# Editing a minibinder against the acetylase RimI

The surface of RimI considered here consists of a β-strand, the loop that follows it, and a nearby helix with its preceding loop. RimI is the bacterial enzyme that acetylates ribosomal protein S18, and the binder is a 66-residue miniprotein.

Target sequence: MERADAPATANAEDARELCARLSAFNRASSGFNFEDVPVRLVWRDEQGELRGGLLADVCAGWLQVHVLWVDPELRGRGIGQRLLADAEAQARDVGACGVMLDTFDWQAEHFYLRQGYEVFGRLPDCPPGHERIYLRKVLPVL

Starting binder: SLPDDKVADYSSVEELKAALRKHFAGKKLEFFEDVHDGTKYLIVIVTDAEGEREFWSYLTGREDDQ

This is the structural model for those sequences.
């Protein structure tokens, strides 16, 4: 006898199982491996303090950057550019063809444009009164 | 991490590199020099056996240019 009247909230094991089932379906349907390849970079000063970093994953042939942060006191030194370039190189090494990310309108849209990224979408009122900006860059095969 | 007082005691970039090779023994190190606003830095990229990478910057002096 099955019980179907329990709450619908997933626990952590349910979430892992759902992800695994979707990945298996996508692999079977497309022949492509949808497992994430993490790219995690940190930048430390001489005291070992965390002053910047980049968190991203390669999935489906694209590097998705989730976090790129540089301590405001150290901005203008090219730290963000070095972190992003290293992440792009790692993505290329594992066969990625592009990079995508989103940023808010008060952040560094112009920084990404200078790195060869192009805007491909804007979500208004995210948060209200502001935009979320979606950017991408193709990584050509050399 | 490298103790700050140990790094501050070195009198040259080459002595600092030697200390960093000892401190990060067993890891791959790549060194780059950088200058910003007249301040010189040594940038070290540390790669572990799993391929994880970490950037470090060390103050090494000031540029004497005009």
């Amino acid at each position: 006898m099955e019980r179907a009247d329990a709450p619908a909230t997933a626990n952590a094991e349910d979430a892992r199982e759902l992800c695994a089932r979707l990945s298996a379906f996508n692999r079977a349907s497309s022949g492509f491996n949808f497992e994430d390849v993490p790219v995690r970079l940190v930048w430390r000063d001489e005291q070992g303090e965390l002053r910047g970093g980049l968190l991203a994953d390669v999935c489906a042939g694209w590097l998705q950057v989730h976090v790129l942060w540089v301590d405001p006191e150290l901005r203008g030194r090219g730290i963000g550019q070095r972190l992003l370039a290293d992440a792009e190189a790692q993505a290329r090494d594992v066969g990625a063809c592009g990079v995508m990310l989103d940023t808010f309108d008060w952040q560094a849209e112009h920084f990404y444009l200078r790195q060869g990224y192009e805007v491909f979408g804007r979500l208004p009122d995210c948060p209200p009164g502001h935009e979320r900006i979606y950017l991408r860059k193709v990584l050509p095969v050399l | 991490s490298l103790p700050d007082d140990k790094v501050a005691d070195y009198s040259s970039v080459e002595e600092l590199k030697a200390a960093l090779r000892k401190h990060f023994a067993g890891k791959k190190l790549e060194f780059f020099e950088d200058v910003h606003d007249g301040t010189k830095y040594l940038i070290v990229i540390v790669t572990d056996a799993e391929g994880e990478r970490e950037f470090w910057s060390y103050l090494t002096g000031r540029e004497d240019d005009q």

On the target, the strand runs from Arg40 to Arg44 and leads into the loop from Asp45 to Gly48. Gly76 and Arg77 lie in the other loop, and the helix presents Arg82, Leu83, Asp86 and Gln90.

All structures and outcomes below come from computational prediction, and none has been confirmed by experiment. Each mutant is made from the running best and compared with it, and its edits are carried forward only if it ranks higher.

## p.Arg53His

Arg53, in the binder's third strand, becomes a shorter, mostly neutral histidine. The starting design cannot be placed reliably on RimI, so the arginine has no assignable partners. Computed binding goes down. The mutant's placement is also uncertain, leaving no structural explanation.

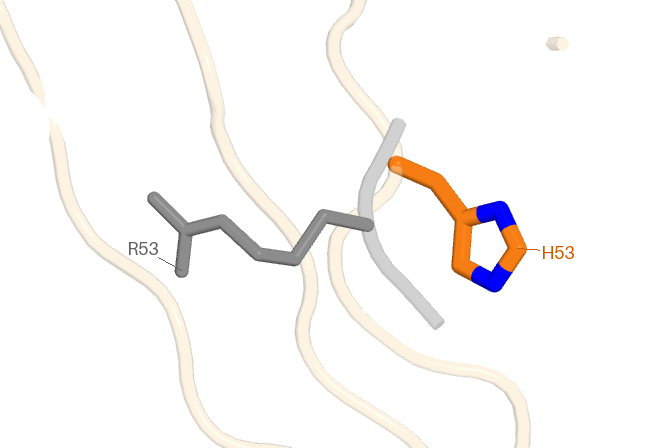
The p.Arg53His site, with the old binder laid onto the new pose, shows the old side chain in gray and the new in orange; target residues, blue in other close-ups, are too distant to draw. Here and below, any dashes link polar atoms that lie close in one sampled model; the discussion ignores those that don't recur across predictions.

## p.Glu54His and p.Phe55Trp

Two neighbours in the binder's third strand change together: Glu54 loses its negative charge and Phe55 takes a larger ring system. Neither has dependable contacts beforehand. The pair sends computed binding down. With no trustworthy pose for the mutant either, the effects of the two edits cannot be told apart.

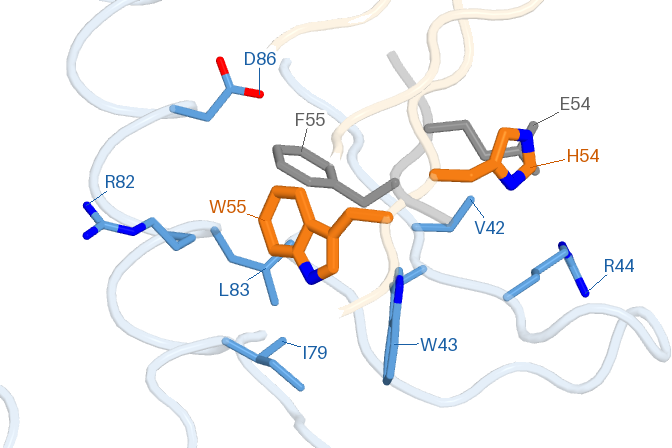
The edits p.Glu54His and p.Phe55Trp are shown with target residues including Val42, Trp43, Arg44, Arg82 and Asp86.

## p.Arg53Asn

Binder Arg53, whose partners remain undefined, becomes a small, neutral asparagine. Computed binding goes down, and the starting design remains the running best. Both replacements so far remove length and charge, either of which may matter, but the pose is too uncertain to say.

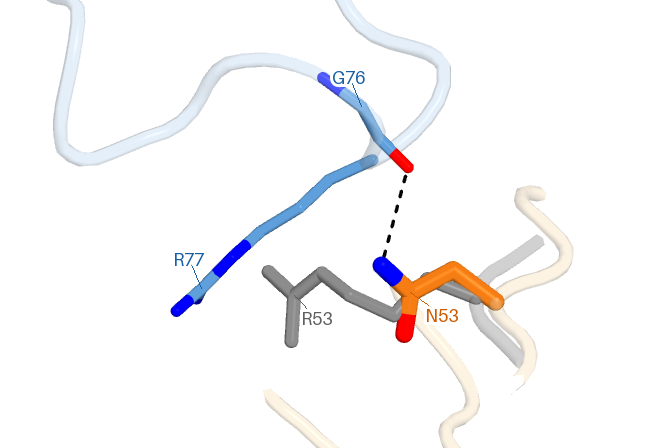
The p.Arg53Asn site appears with target Gly76 and Arg77, with the old binder laid onto the new pose.

## p.Asp4Leu

In the binder's N-terminal loop, acidic Asp4, which has no assignable contacts, becomes hydrophobic leucine. Computed binding goes up sharply, and this mutant becomes the running best.

The binder now adopts a well-defined pose, yet Leu4 makes no consistent contact with RimI. The benefit may therefore be indirect: removing a negative charge could change how the loop settles near the target's acidic Asp45 and Glu46.

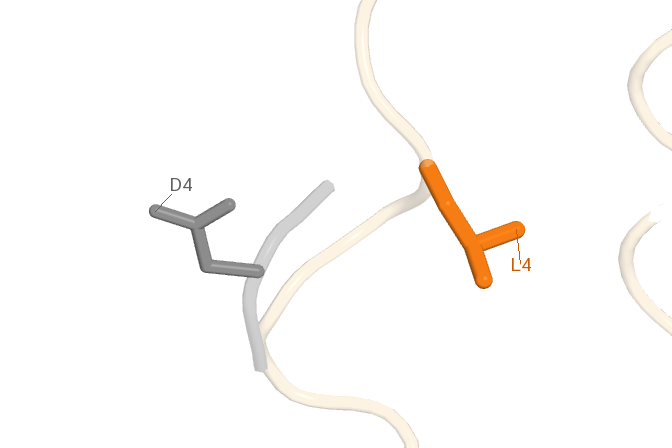
The p.Asp4Leu site is shown with the old binder laid onto the new pose and no target residue near enough to draw.

## p.Ile45Leu

Ile45, in the binder's second strand, has no persistent partner on the target. Leucine keeps its size and hydrophobicity but moves the branch away from the backbone. Computed binding goes up, and the edit joins p.Asp4Leu in the running best.

Leu45 only grazes target Asp86, but binder Phe32 and Phe55 now rest against target Arg82. The altered shape probably helps these rings meet the helix, where arginine offers a flat guanidinium group and an aliphatic stem.

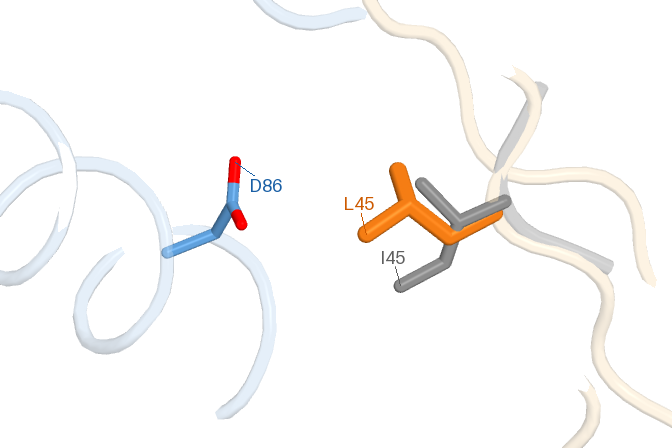
The edit p.Ile45Leu is shown beside target Asp86.

## p.Val7Ile and p.Tyr41Asp

Binder Val7, a loop residue lying against target Glu46, grows to isoleucine. Binder Tyr41, which leans on target Arg77 from the second strand, becomes aspartate. Together they bring computed binding down.

Ile7 has no stable target contact, while Asp41 forms a salt bridge with target Arg77. An exposed ion pair may be poor compensation for an aromatic surface, since both charges must give up water to meet, but either edit could account for the decline.

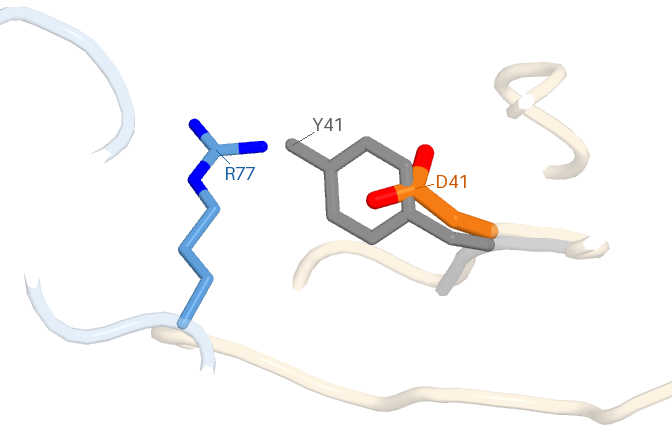
The edit p.Tyr41Asp is shown with target Arg77.

## p.Glu54Asp

Binder Glu54 lies against target Val42 and forms a salt bridge with target Arg44. Aspartate keeps the charge on a side chain one methylene shorter. Computed binding goes down steeply.

Asp54 still meets Val42, but the salt bridge disappears, as does the hydrogen bond from binder Ser57 to target Trp43. The shorter acid apparently cannot reach its partner, and no new contact makes up for the loss.

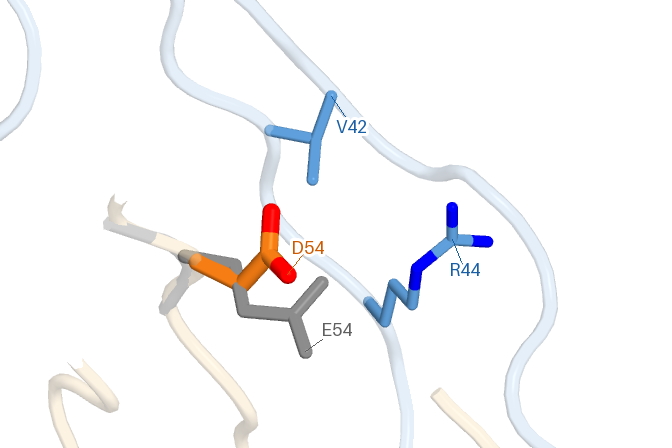
The edit p.Glu54Asp is shown with target Val42 and Arg44.

## p.Val7Ser

Binder Val7, in contact with target Glu46, becomes a small, polar serine. Computed binding is essentially unchanged, and the running best stays as it is.

Ser7 has no lasting contact with the target, so the valine's packing seems to contribute little. This casts some suspicion on p.Tyr41Asp in the earlier pair, although serine and isoleucine need not behave alike.

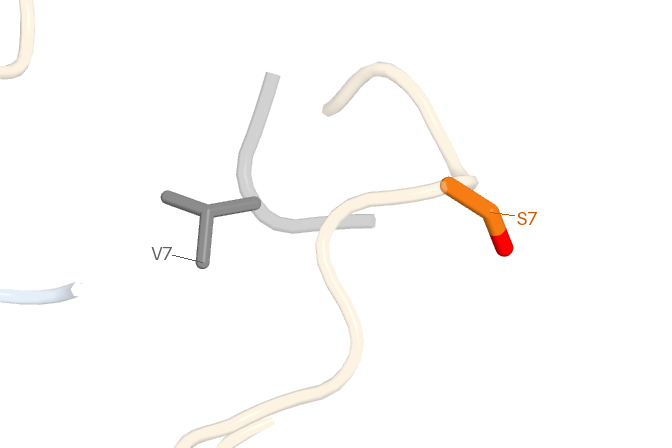
The p.Val7Ser site appears with the old binder laid onto the new pose and no target residue within drawing range.

## p.Asp34Arg

Asp34, in the binder's first strand, just brushes target Arg77. Arginine reverses its charge and adds length. Computed binding goes far down, and the binder no longer has a reliable placement.

Repulsion is a plausible cause, because the edit brings a positive charge toward target Arg77 and Arg82. A residue with little direct contact can still matter through its charge.

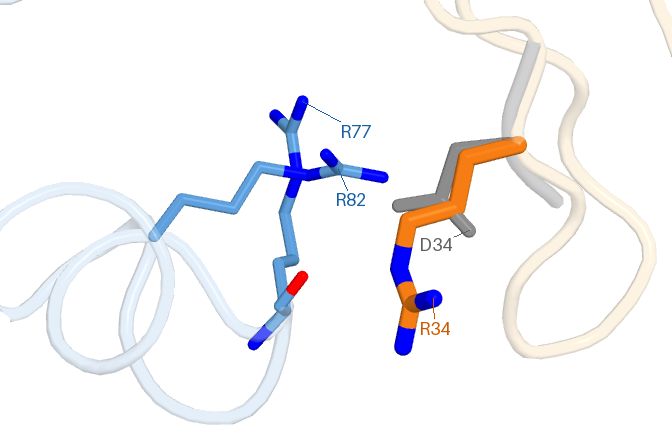
The edit p.Asp34Arg appears with target Arg77 and Arg82, with the mutant laid onto the earlier design's pose.

## p.Ile43Met

From the binder's second strand, Ile43 nestles against target Trp43 and Arg82, spanning strand and helix. Its replacement, methionine, is also hydrophobic but longer and unbranched. Computed binding goes down by a wide margin.

The pose becomes too uncertain to assign new contacts. Isoleucine's compact, β-branched shape probably both supports the binder's strand and fits this junction in a way that flexible methionine does not.

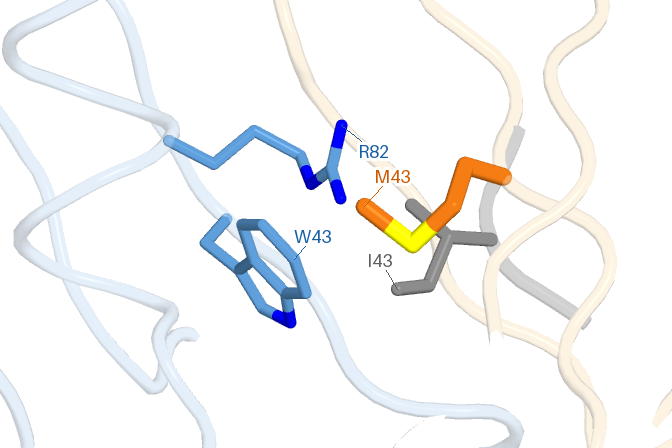
The edit p.Ile43Met is shown with target Trp43 and Arg82.

## p.Glu54Met

Binder Glu54, the partner of target Val42 and Arg44, becomes methionine, which has similar reach and no charge. Computed binding goes down markedly.

Met54 touches both target residues but cannot form the salt bridge, and binder Val7 parts from target Glu46. As with aspartate, the likely cost is an ion pair lost without adequate compensation; merely reaching the arginine seems insufficient.

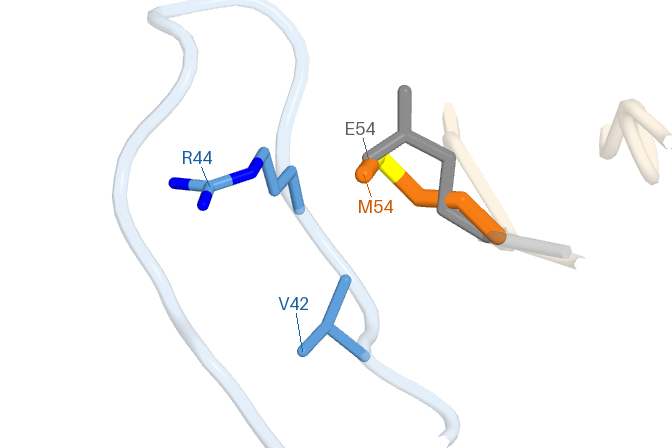
The edit p.Glu54Met is shown beside target Val42 and Arg44.

## p.Asp5Val and p.Val7Ser

In the binder's N-terminal loop, Asp5, which has no regular target partner, becomes valine, and Val7, which rests on target Glu46, becomes serine. Computed binding goes up. Both edits enter the running best alongside p.Asp4Leu and p.Ile45Leu.

Val5 lightly touches target Glu46, and Ser7 now hydrogen-bonds to that glutamate through both backbone and side chain. Binder Leu4 takes over from Pro3 against target Gln47. Since p.Val7Ser alone is neutral, the gain appears to require p.Asp5Val, by itself or in cooperation with the serine. Removing another acid may let the loop approach Glu46 closely enough for hydrogen bonding.

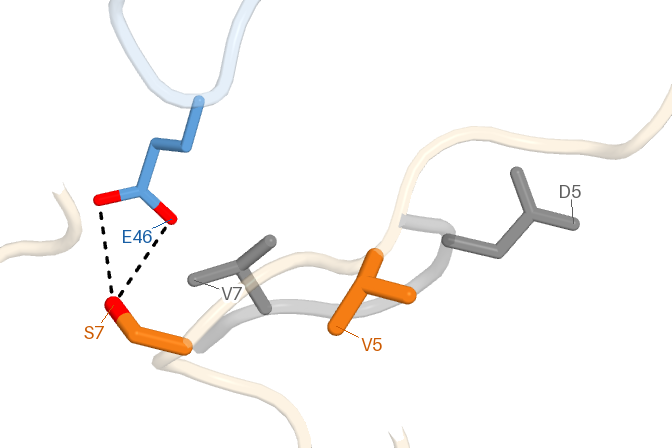
The edits p.Asp5Val and p.Val7Ser are shown with target Glu46.

## p.Glu52Asp and p.Ser57Val

In the binder's third strand, Glu52, which skims target Arg40, shortens to aspartate, and Ser57 becomes valine. The serine sits against target Trp43 and hydrogen-bonds to it, while its backbone pairs with those of target Arg44 and Glu46. Computed binding goes down heavily, and no dependable pose remains.

Valine lacks the hydroxyl and adds bulk where the chains come close, making it the likelier cause, although neither edit is tested alone.

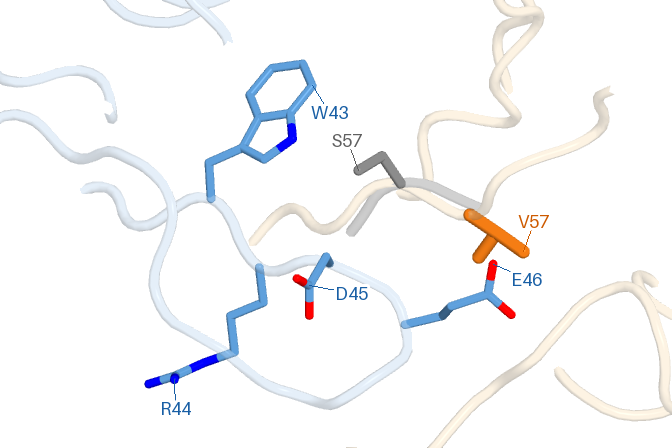
The edit p.Ser57Val appears with target Trp43, Arg44, Asp45 and Glu46, with the mutant laid onto the earlier design's pose.

## p.Glu54Tyr

Binder Glu54, still touching target Val42 and paired with target Arg44, becomes a large, neutral tyrosine. Computed binding holds about level, and the edit is not carried forward.

Tyr54 makes only glancing contact with target Leu41 and Val42. Elsewhere, however, binder Asp34 gains a salt bridge with target Arg82, and binder Trp56 meets target Asp45. These gains may offset the lost Arg44 bridge, which would explain why tyrosine is tolerated where aspartate and methionine are not.

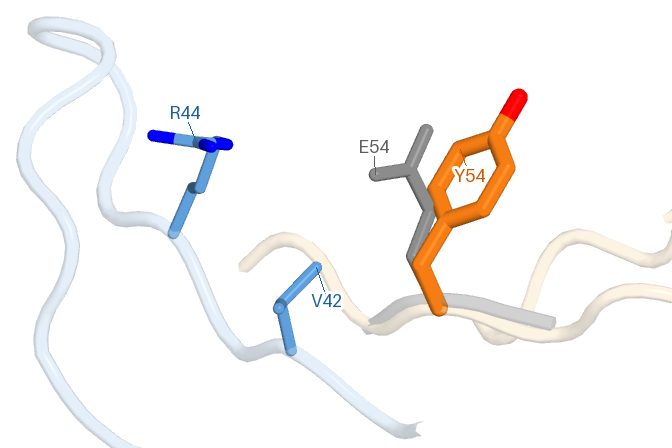
The edit p.Glu54Tyr is shown with target Val42 and Arg44.

## p.Arg53Lys and p.Leu59Tyr

Binder Arg53, which forms a salt bridge with target Asp86 and lies along target Gln90, becomes lysine. Farther along the strand, binder Leu59, whose backbone hydrogen-bonds to target Glu46, becomes tyrosine. For this mutant, computed binding goes down.

Lys53 keeps the salt bridge but trades Gln90 for target Leu41, and Tyr59 retains the backbone bond. Arginine's broader head may suit the helix better, but a cost from the tyrosine cannot be excluded.

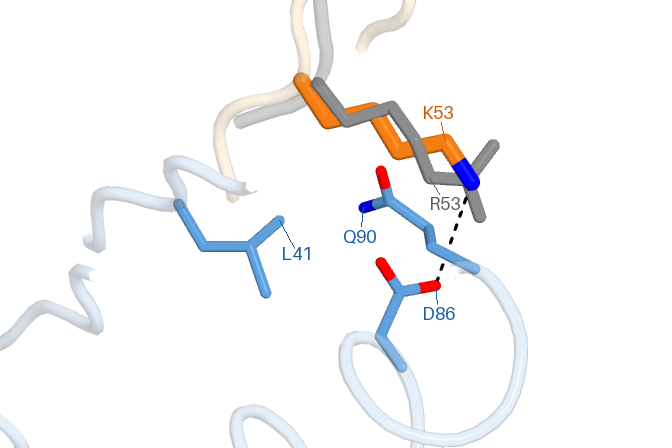
The edit p.Arg53Lys is shown with target Leu41, Asp86 and Gln90.

## p.Trp56Arg

Trp56, in the binder's third strand, lies over target Arg44 and Gly48. The edit exchanges its indole for a positively charged side chain. Computed binding goes down a long way.

Arg56 still contacts target Arg44, placing like charges close together. Binder Glu52 gains a salt bridge with target Arg40, and binder Glu54 adds packing against Arg44, but repulsion and the loss of the aromatic surface probably outweigh both.

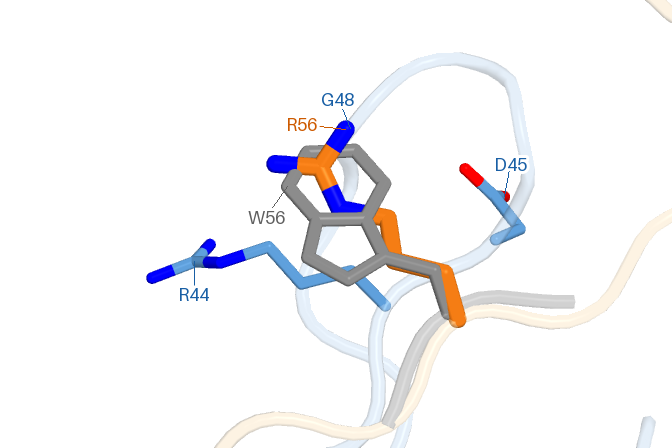
The edit p.Trp56Arg is shown with target Arg44, Asp45 and Gly48.

## p.Phe55Met

Binder Phe55 makes backbone hydrogen bonds with target Val42 and Arg44 and sits among target Trp43, Arg82, Leu83 and Asp86. When methionine replaces it, computed binding goes down.

Met55 preserves the backbone pairing and most of the packing, exchanging target Leu83 for Leu41. Binder Ile43 loses target Arg82 and binder Glu54 loses target Val42, although binder Glu52 gains a salt bridge with target Arg40. A rigid ring probably fills the space between strand and helix better and helps position its neighbours.

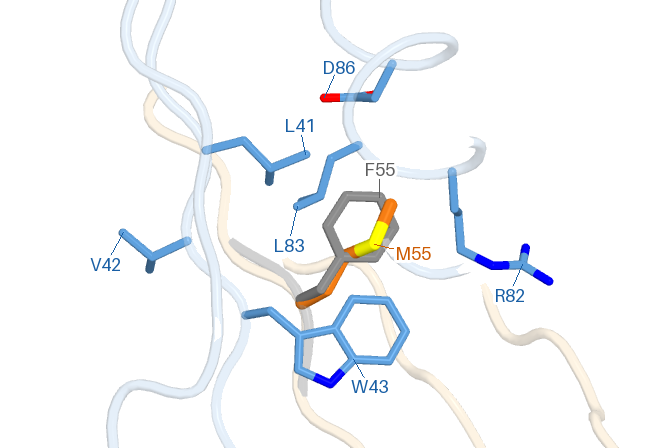
The edit p.Phe55Met is shown among target Leu41, Val42, Trp43, Arg82, Leu83 and Asp86.

## p.Phe32Lys

Phe32, in the binder's first strand, rests against target Arg82 and is replaced by lysine. Computed binding goes down sharply.

Lys32 finds no steady partner, and the binder shifts. Binder Ile43 and Phe55 both lose Arg82, and binder Ser7 loses its backbone bond to target Glu46. Putting a positive charge in place of a ring beside the arginine likely unsettles the whole cluster.

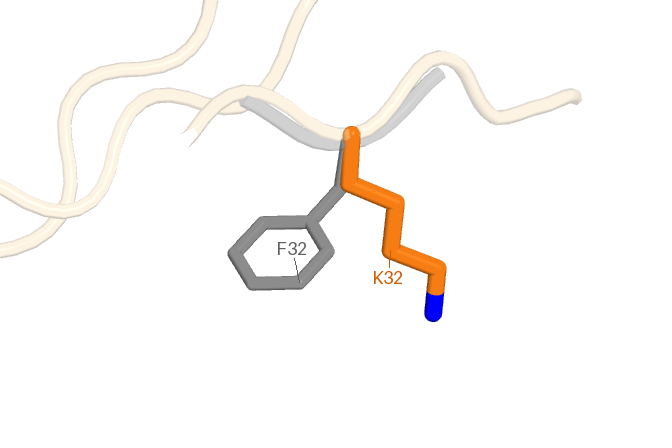
The p.Phe32Lys site is shown with the old binder laid onto the new pose and no target residue close enough to include.

## The design with p.Asp4Leu, p.Asp5Val, p.Val7Ser and p.Ile45Leu

The best design of the series carries these four edits. Its computed binding is far above that of the start, and its interface is predicted with confidence.

Final binder: SLPLVKSADYSSVEELKAALRKHFAGKKLEFFEDVHDGTKYLIVLVTDAEGEREFWSYLTGREDDQ

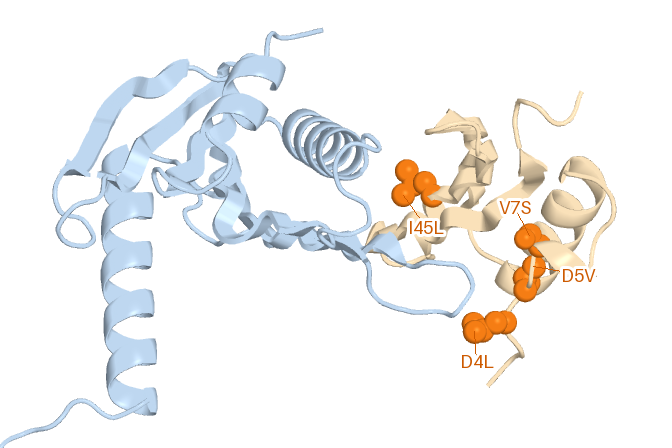
The whole final complex is shown with the target in pale blue, the binder in pale orange and the side chains that differ from the start as orange spheres.

## What the predictions favor against RimI

The predictions favor a binder strand that pairs with the target's backbone, here through binder Phe55 and Ser57 opposite target Val42, Arg44 and Glu46. Along this strand they prefer phenylalanine at position 55, reaching the helix, and tryptophan at 56, covering target Arg44. Position 54 suits a glutamate long enough to reach that arginine, though tyrosine does about as well. Binder Arg53 facing target Asp86 and binder Ser57 beside target Trp43 also appear preferred, on the evidence of paired edits only.

Around target Arg82, the favored arrangement is a hydrophobic cluster of binder Phe32, Ile43 and Phe55, apparently helped by leucine at binder position 45. Binder His36 and Tyr41 meet target Arg77, though their individual contributions are untested. Near target Glu46 and Gln47, the predictions favor a less acidic binder loop, with hydrophobic residues at 4 and 5 accompanied by a hydrogen-bonding serine at 7.

The edits to avoid, by the same predictions, are positive charges at binder positions 32, 34 and 56, which face target arginines; flexible methionine in place of the shaped side chains at 43 and 55; and any edit at 54 that gives up the salt bridge without enough in return.